# A nanobody against a DUF2513 protein

The target was a DUF2513 domain-containing protein from Methanogenium.

Target sequence: MKRDMDLIRKILLNIDACEHNDAISGMQIDRYSHQEIAYHVMLLNEAGIIKAKIVCDEGSKIPQEYVIYSITREGYAFLDAFADERLWKKATKVIGDIGDAPIHLVIPLFMELIKAHVI

Starting nanobody, numbered sequentially along the chain: QVQLVESGGSLVQPGGSLRLSCAASGRTATLLLMGWFRQAPGKEREFVAAIILSDGTTNYADSAKGRFTLSRDNTKNTVYLQMNSLKPDDTAVYYCAASFELDGYDLPSSYHYWGQGTQVTVSS

Folding the sequences together gives this model.
């Protein structure tokens, strides 16, 4: 399953729009399957951007279920830096031009682009 | 999180005018769409007007066309609903709503943030 940076941003926006203190499962995002969303929740959790529980079936690399507890401090810094969709699109174009780096490397690169005033 | 606060609701006579305001605060740079809905007692929440924040494009319900004008403050994340030629049928609680998506501008289910509402009463 391929990384979709627009889905990553949409997941964070949907978590942020929910009332606090409620764990999230079964998120609905137009034009994305449950399996796509669960995979990206797993990537965000592994990158320390959210705190979540991930459940995979035995022998599957694709997560079946998730429970999201919160966005981390690092996650909010990322979301706040790229709240403006235009900055987001610029960053995804630059990162896409240098290949398909793993998500735990891409998120710090997004933050470095803003910090260095490249975008 | 975005917070929306409406103001300007009042009692007015038929034919009168009111201007409603909605101030957005929080992560407002994420917003693409803002709109107004209204709900009369015993009725479902219905669309009134919406504006695309990037280019100012507006859409109105048929009941609002020609009487209501939706505008925005380009520096303060505030939208205004100018309501003219008010009728008793316009009596409702008016809700501001906002979305980080553009789809379904006239559907309440498409909006991610809601204000608490402001009461508009049109009565002689």
């Amino acid at each position: 399953m391929k990384r979709d940076m627009d889905l990553i941003r949409k997941i964070l926006l949907n978590i942020d729009a929910c009332e606090h203190n409620d764990a999230i499962s079964g998120m609905q995002i137009d034009r994305y399957s449950h399996q796509e969303i669960a995979y990206h929740v797993m990537l965000l959790n592994e990158a320390g951007i959210i705190k979540a529980k991930i459940v995979c079936d035995e022998g599957s690399k694709i997560p079946q279920e998730y429970v999201i507890y919160s966005i981390t401090r690092e996650g909010y810094a990322f979301l706040d830096a790229f709240a403006d969709e235009r900055l987001w699109k610029k960053a995804t174009k630059v990162i896409g031009d240098i290949g398909d780096a793993p998500i735990h490397l891409v998120i710090p690169l997004f933050m470095e682009l803003i910090k260095a005033h490249v975008i | 999180q975005v917070q929306l606060v409406e103001s300007g609701g009042s009692l007015v006579q038929p034919g009168g005018s009111l201007r409603l305001s909605c101030a957005a605060s929080g992560r407002t740079a994420t917003l693409l769409l803002m709109g107004w809905f209204r709900q009369a007692p015993g009725k479902e929440r219905e669309f009134v007007a919406a504006i695309i924040l990037s280019d100012g494009t507006t859409n109105y319900a048929d009941s609002a066309k020609g009487r209501f004008t939706l505008s925005r403050d380009n520096t303060k994340n505030t939208v205004y609903l100018q309501m003219n030629s008010l009728k008793p049928d316009d009596t409702a609680v008016y809700y501001c709503a906002a979305s980080f998506e553009l789809d379904g501008y006239d559907l309440p289910s498409s909006y991610h943030y809601w204000g608490q509402g402001t009461q508009v009463t049109v009565s002689s």

Every structure and binding effect here came from computation, not measurement.

## CDR1 and CDR3

We began with four binder edits: R27Y, L32E, F100E and D103G. R27 had formed salt bridges with target D16 and D80 and leaned on target Y76. L32 had grazed target E85, F100 had covered target L13 and N14, and D103 had paired with target R31. With these edits introduced, predicted binding weakened sharply. No reliable complex emerged; losing salt bridges and a hydrophobic contact together may have been why.

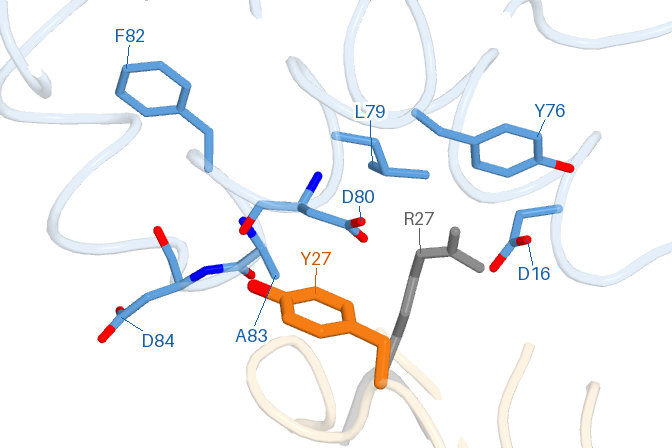
R27Y overlaid on the earlier complex near target D16, Y76 and D80, with the old side chain gray, the new orange and target residues blue. Dashes in these pictures mark polar contacts in a single prediction; the description keeps to bonds found in a majority of the models.

Returning to the start, we came to A29Q, T30A, D103T and L107P. A29 had touched target A83, T30 target L13 and A83, and D103 target R31; L107 had no lasting partner. Set against the incumbent, our best design so far, this variant was a stronger predicted binder, and all four edits were carried forward.

Q29 reached target A83 and D84, A30 kept target A83, T103 settled against target D30, and P107 stayed out of contact. Binder R27 traded its packing against target D16 and Y76 for A83, keeping its salt bridges, while binder E101 no longer crowded the like-charged target D30. Reduced repulsion may have helped, though no single edit could be credited.

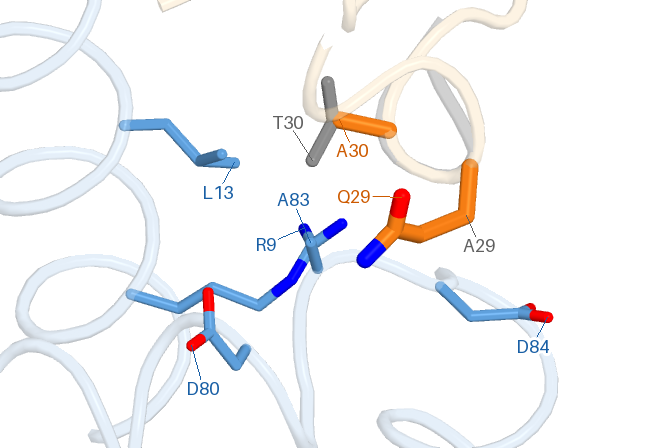
A29Q and T30A beside target L13, A83 and D84.

Next came A30S, S99N, T103E and H112D. A30 had rested on target A83 and T103 on target D30, H112 had brushed target N14 and A17, and S99 had no regular contact. This variant was flagged as probably far looser than the new incumbent. Its placement was uncertain, but glutamate beside target D30 could have been repelled.

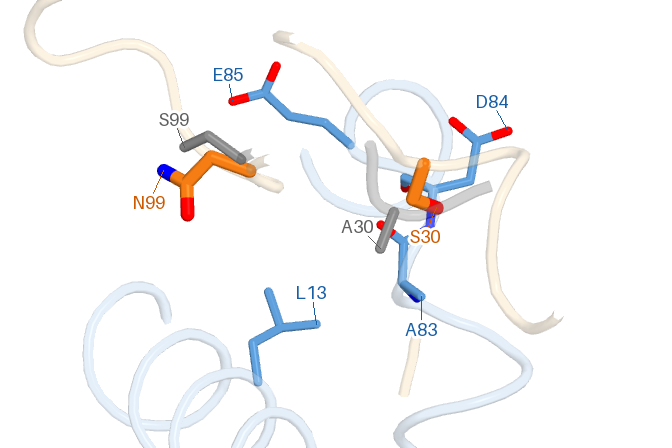
A30S and S99N overlaid on the earlier complex near target L13 and A83.

The following variant carried R27Y, Q29N, L32R and T103K. In the incumbent, R27 had bridged target D16 and D80 while lying along target L79 and A83. Q29 had met target A83 and D84, L32 target E85, and T103 target D30. By prediction, these edits greatly impaired binding. No trustworthy structure resulted; apparently positive charges elsewhere were no ready substitute for R27.

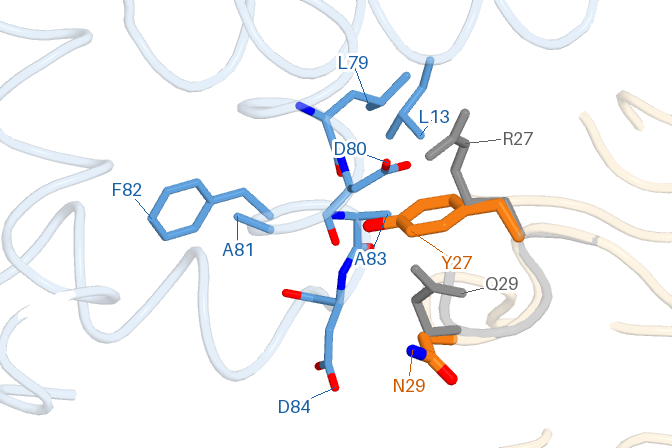
R27Y and Q29N overlaid on the earlier complex near target D80, A83 and D84.

L32E, F100N, E101D and Y113F followed. L32 had touched target E85, F100 target L13 and N14, and Y113 target A17, while E101 had skimmed target K10 and I29. Given these edits, the model expected greatly diminished binding. It could not place the binder confidently, though an acid facing target E85 and the loss of the F100 ring were plausible costs.

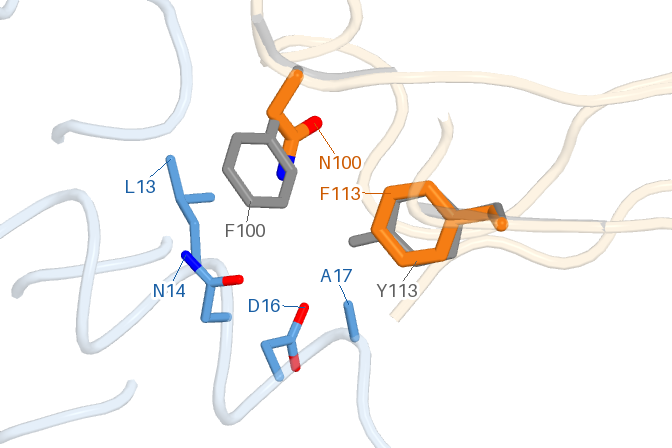
F100N and Y113F overlaid on the earlier complex near target L13, N14 and A17.

R27F, L32T, E101D and T103I replaced the arginine bridging target D16 and D80, along with the neighbors of target E85, K10 and D30. Once they were introduced, computed binding weakened severely. The new contacts were unresolved, but phenylalanine had no charge to offer the two aspartates.

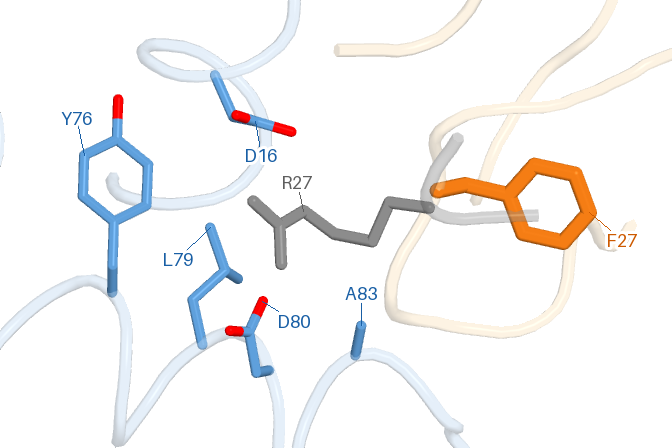
R27F overlaid on the earlier complex near target D16, L79 and D80.

Then we had L32F, F100W, H112Y and Y113R, at positions that had faced target E85 and the helix bearing L13, N14 and A17. Compared with the incumbent, this variant was a much weaker predicted binder. It found no convincing fit, perhaps because the larger rings crowded the interface.

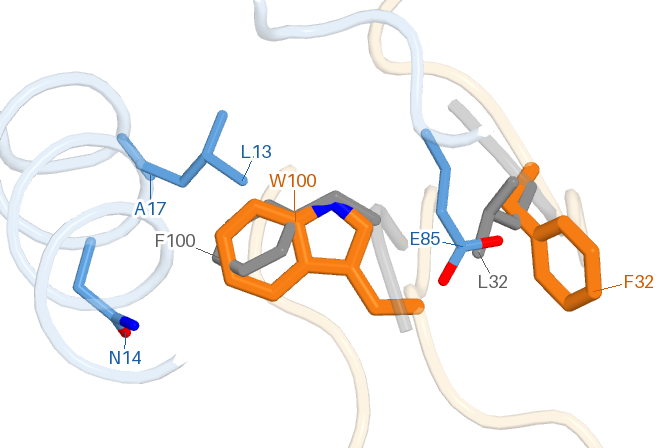
F100W and L32F overlaid on the earlier complex near target L13, N14 and E85.

R27D, Q29P, L32G and Y113R changed three CDR1 residues that had engaged target D16 and the stretch from L79 to E85, plus the tyrosine on target A17. The prediction flagged this set as probably far looser. No dependable arrangement appeared. Reversing the charge at binder position 27 likely invited repulsion, and proline and glycine may have disturbed the loop.

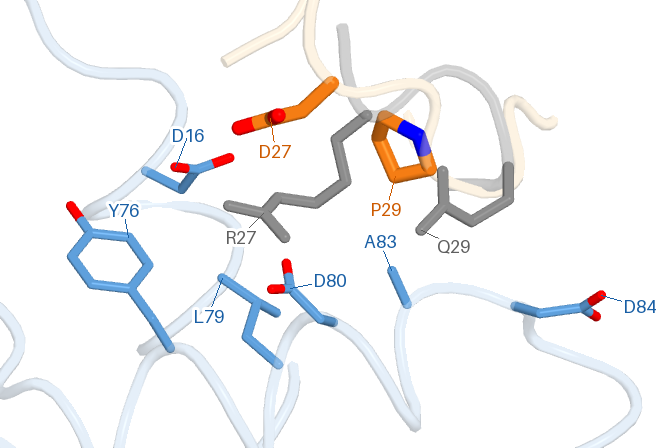
R27D and Q29P overlaid on the earlier complex near target D16, D80 and D84.

## Around the target helix from K10 to A17

L32I, E101Y, T103N and Y113E came together. E101 had lightly touched target K10 and I29; the others had rested on target E85, D30 and A17, respectively. These edits probably impaired binding badly, according to the computation. Without a credible complex, the contacts could not say why.

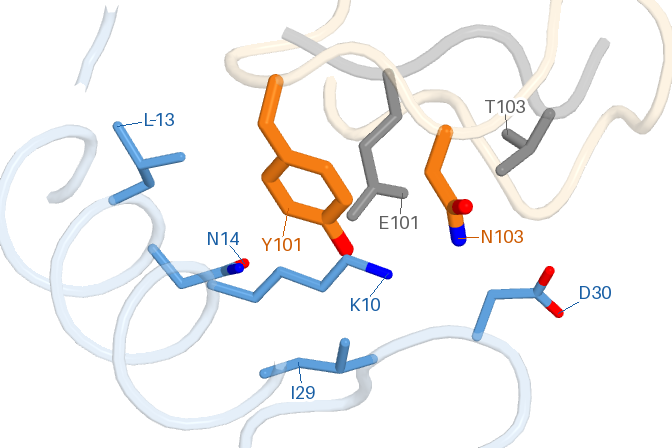
E101Y and T103N near target K10, I29 and D30.

We then saw E101Y alone, replacing that same marginal contact with target K10 and I29. Given this edit, the expected binding was greatly diminished. Yet Y101 lay against both residues and hydrogen-bonded to target N14, and binder F100 gained contact with target A17. Those additions did not explain the loss. Perhaps the negative charge near target K10, a salt-bridge partner in the starting design, mattered more than extra packing.

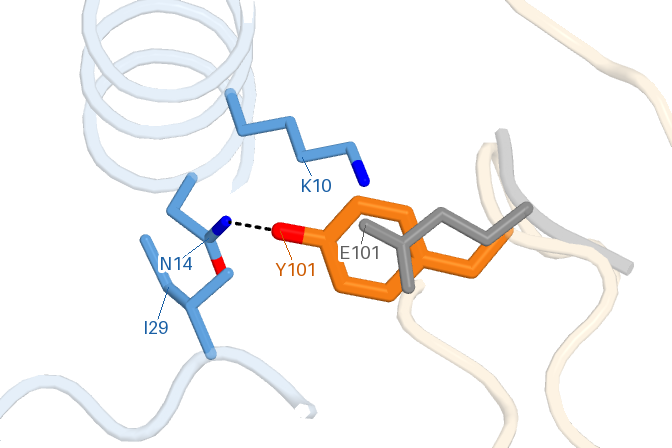
E101Y beside target K10, N14 and I29.

With A30E, L32V, F100R and H112L, the first two positions had touched target A83 and E85, and the others had faced target L13, N14 and A17. When these entered the binder, modelled binding fell steeply. The geometry remained uncertain, but charged side chains may have been poor partners for the target's nonpolar A83 and L13.

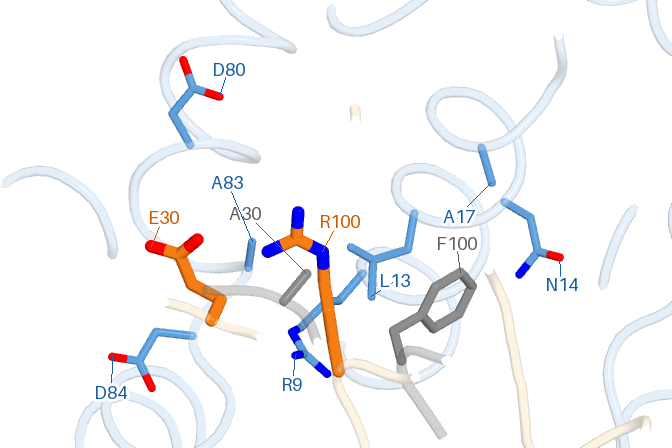
F100R and A30E near target L13, N14 and A83.

H112Q changed only the histidine that had brushed target N14 and A17. Set against the incumbent, it was a weaker predicted binder, though the drop was less severe. Q112 retained just a faint touch on target A17, suggesting that the ring near target N14 had contributed something.

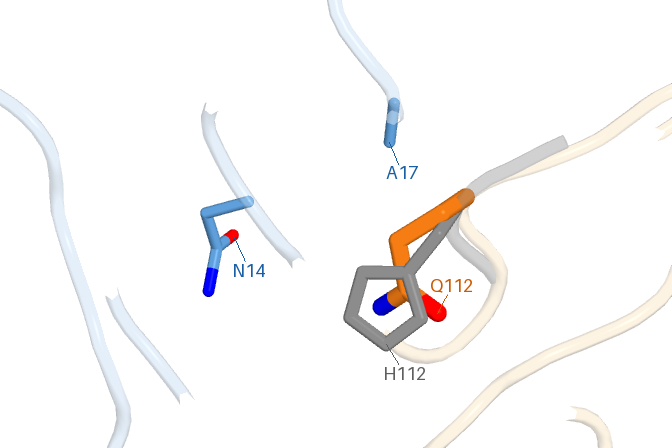
H112Q beside target N14 and A17.

## The target's D16 and D80

R27I edited only the arginine that had paired with target D16 and D80 and lain across target L79 and A83. It was flagged in the prediction as probably much looser than the incumbent. No clear binding mode emerged, suggesting that hydrophobic bulk could not replace the salt bridges.

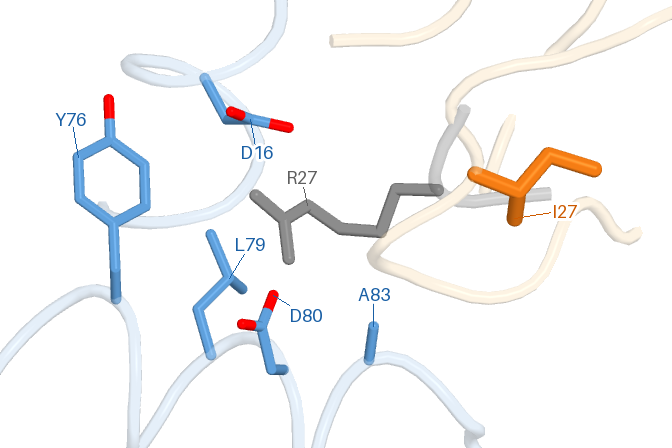
R27I overlaid on the earlier complex near target D16, L79 and D80.

R27S exchanged the same bridging arginine for a small polar residue. This edit, the computation indicated, probably impaired binding greatly. Again the complex was unsettled; serine presumably lacked both the reach and the charge to span the target's aspartates.

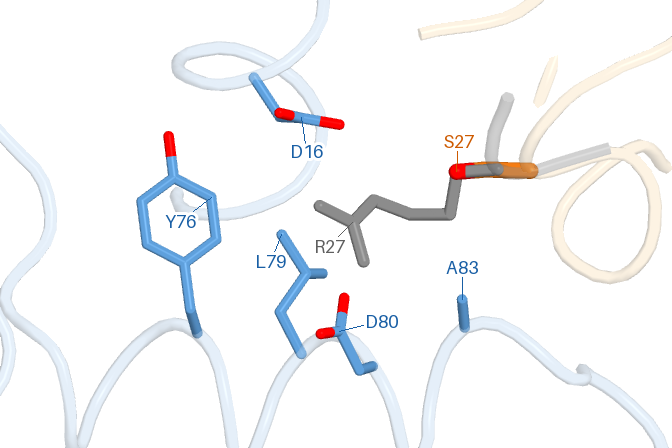
R27S near target D16, Y76 and D80.

## CDR3 and its neighbors

L32M, F100L, E101Y and T103G altered the residues that had met target E85, L13 and N14, K10 and I29, and D30, in that order. Given this combination, the model expected far poorer binding and offered no secure placement. E101Y had been costly alone and might have sufficed, so the other edits could not be judged.

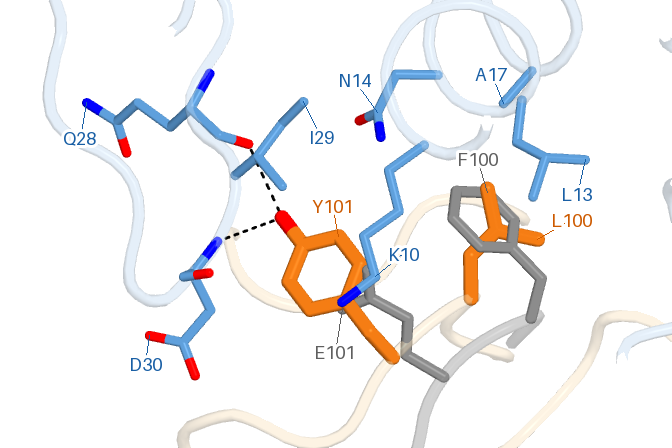
E101Y and F100L near target K10, L13, N14 and I29.

Among A30S, S99N, D106V and P107A, only A30 had held a consistent contact, with target A83. With these introduced, predicted binding weakened greatly. S30 still touched target A83, the other three stayed out of contact, and binder T103 switched from packing against target D30 to hydrogen-bonding with it. Such small shifts did not explain the drop; altered loop shape or stability was one possibility.

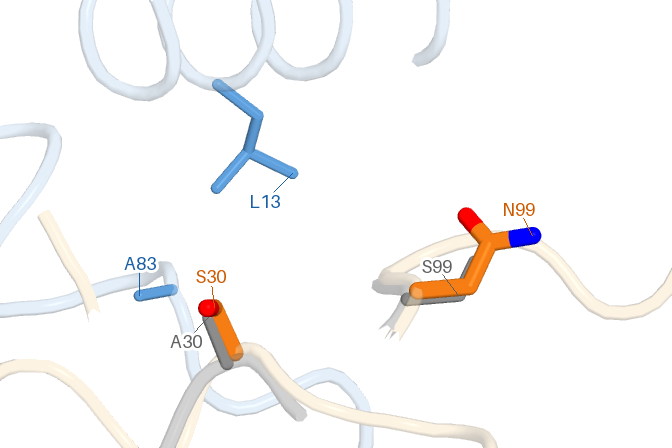
A30S and S99N with target L13 and A83.

F100H replaced the phenyl ring that had covered target L13 and N14. Set against the incumbent, this variant was a stronger predicted binder, and the edit was kept. H100 lay against the same two residues, so the contacts alone gave no explanation. A smaller, more polar ring may have suited target N14 while still covering L13.

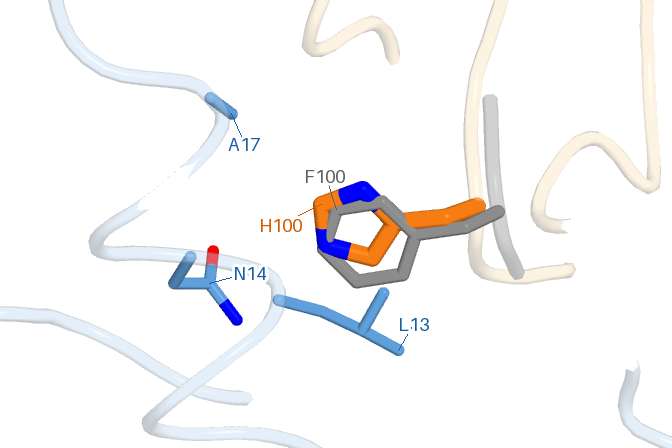
F100H beside target L13, N14 and A17.

## The whole interface

The best design overall carried A29Q, T30A, F100H, D103T and L107P. It was predicted to bind far better than the start, with moderate confidence in its modelled interface.

Final sequence: QVQLVESGGSLVQPGGSLRLSCAASGRTQALLLMGWFRQAPGKEREFVAAIILSDGTTNYADSAKGRFTLSRDNTKNTVYLQMNSLKPDDTAVYYCAASHELTGYDPPSSYHYWGQGTQVTVSS

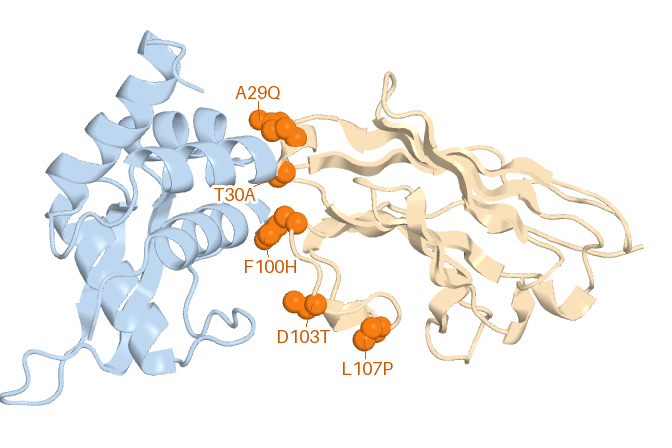
The final complex, with the target pale blue, the binder pale orange and side chains differing from the start as orange spheres.

So what did this target want? In CDR1, the predictions favored the long, positive R27 between target D16 and D80. Beside it sat a polar Q29 on target A83 and D84, a small A30 on target A83, and an aliphatic L32 on target E85. The binder's Q1, never edited, hydrogen-bonded to target D16 and C18.

In CDR3, they favored histidine over phenylalanine at 100, against target L13 and N14, glutamate over tyrosine at 101, and histidine over glutamine at 112. Neutral T103 met target D30 and aromatic Y113 met target A17, though these positions, like 29, 30 and 32, were only edited in groups.

The predictions argued against removing R27, against assuming that added contacts meant tighter binding and, more tentatively, against placing new acids opposite the target's own.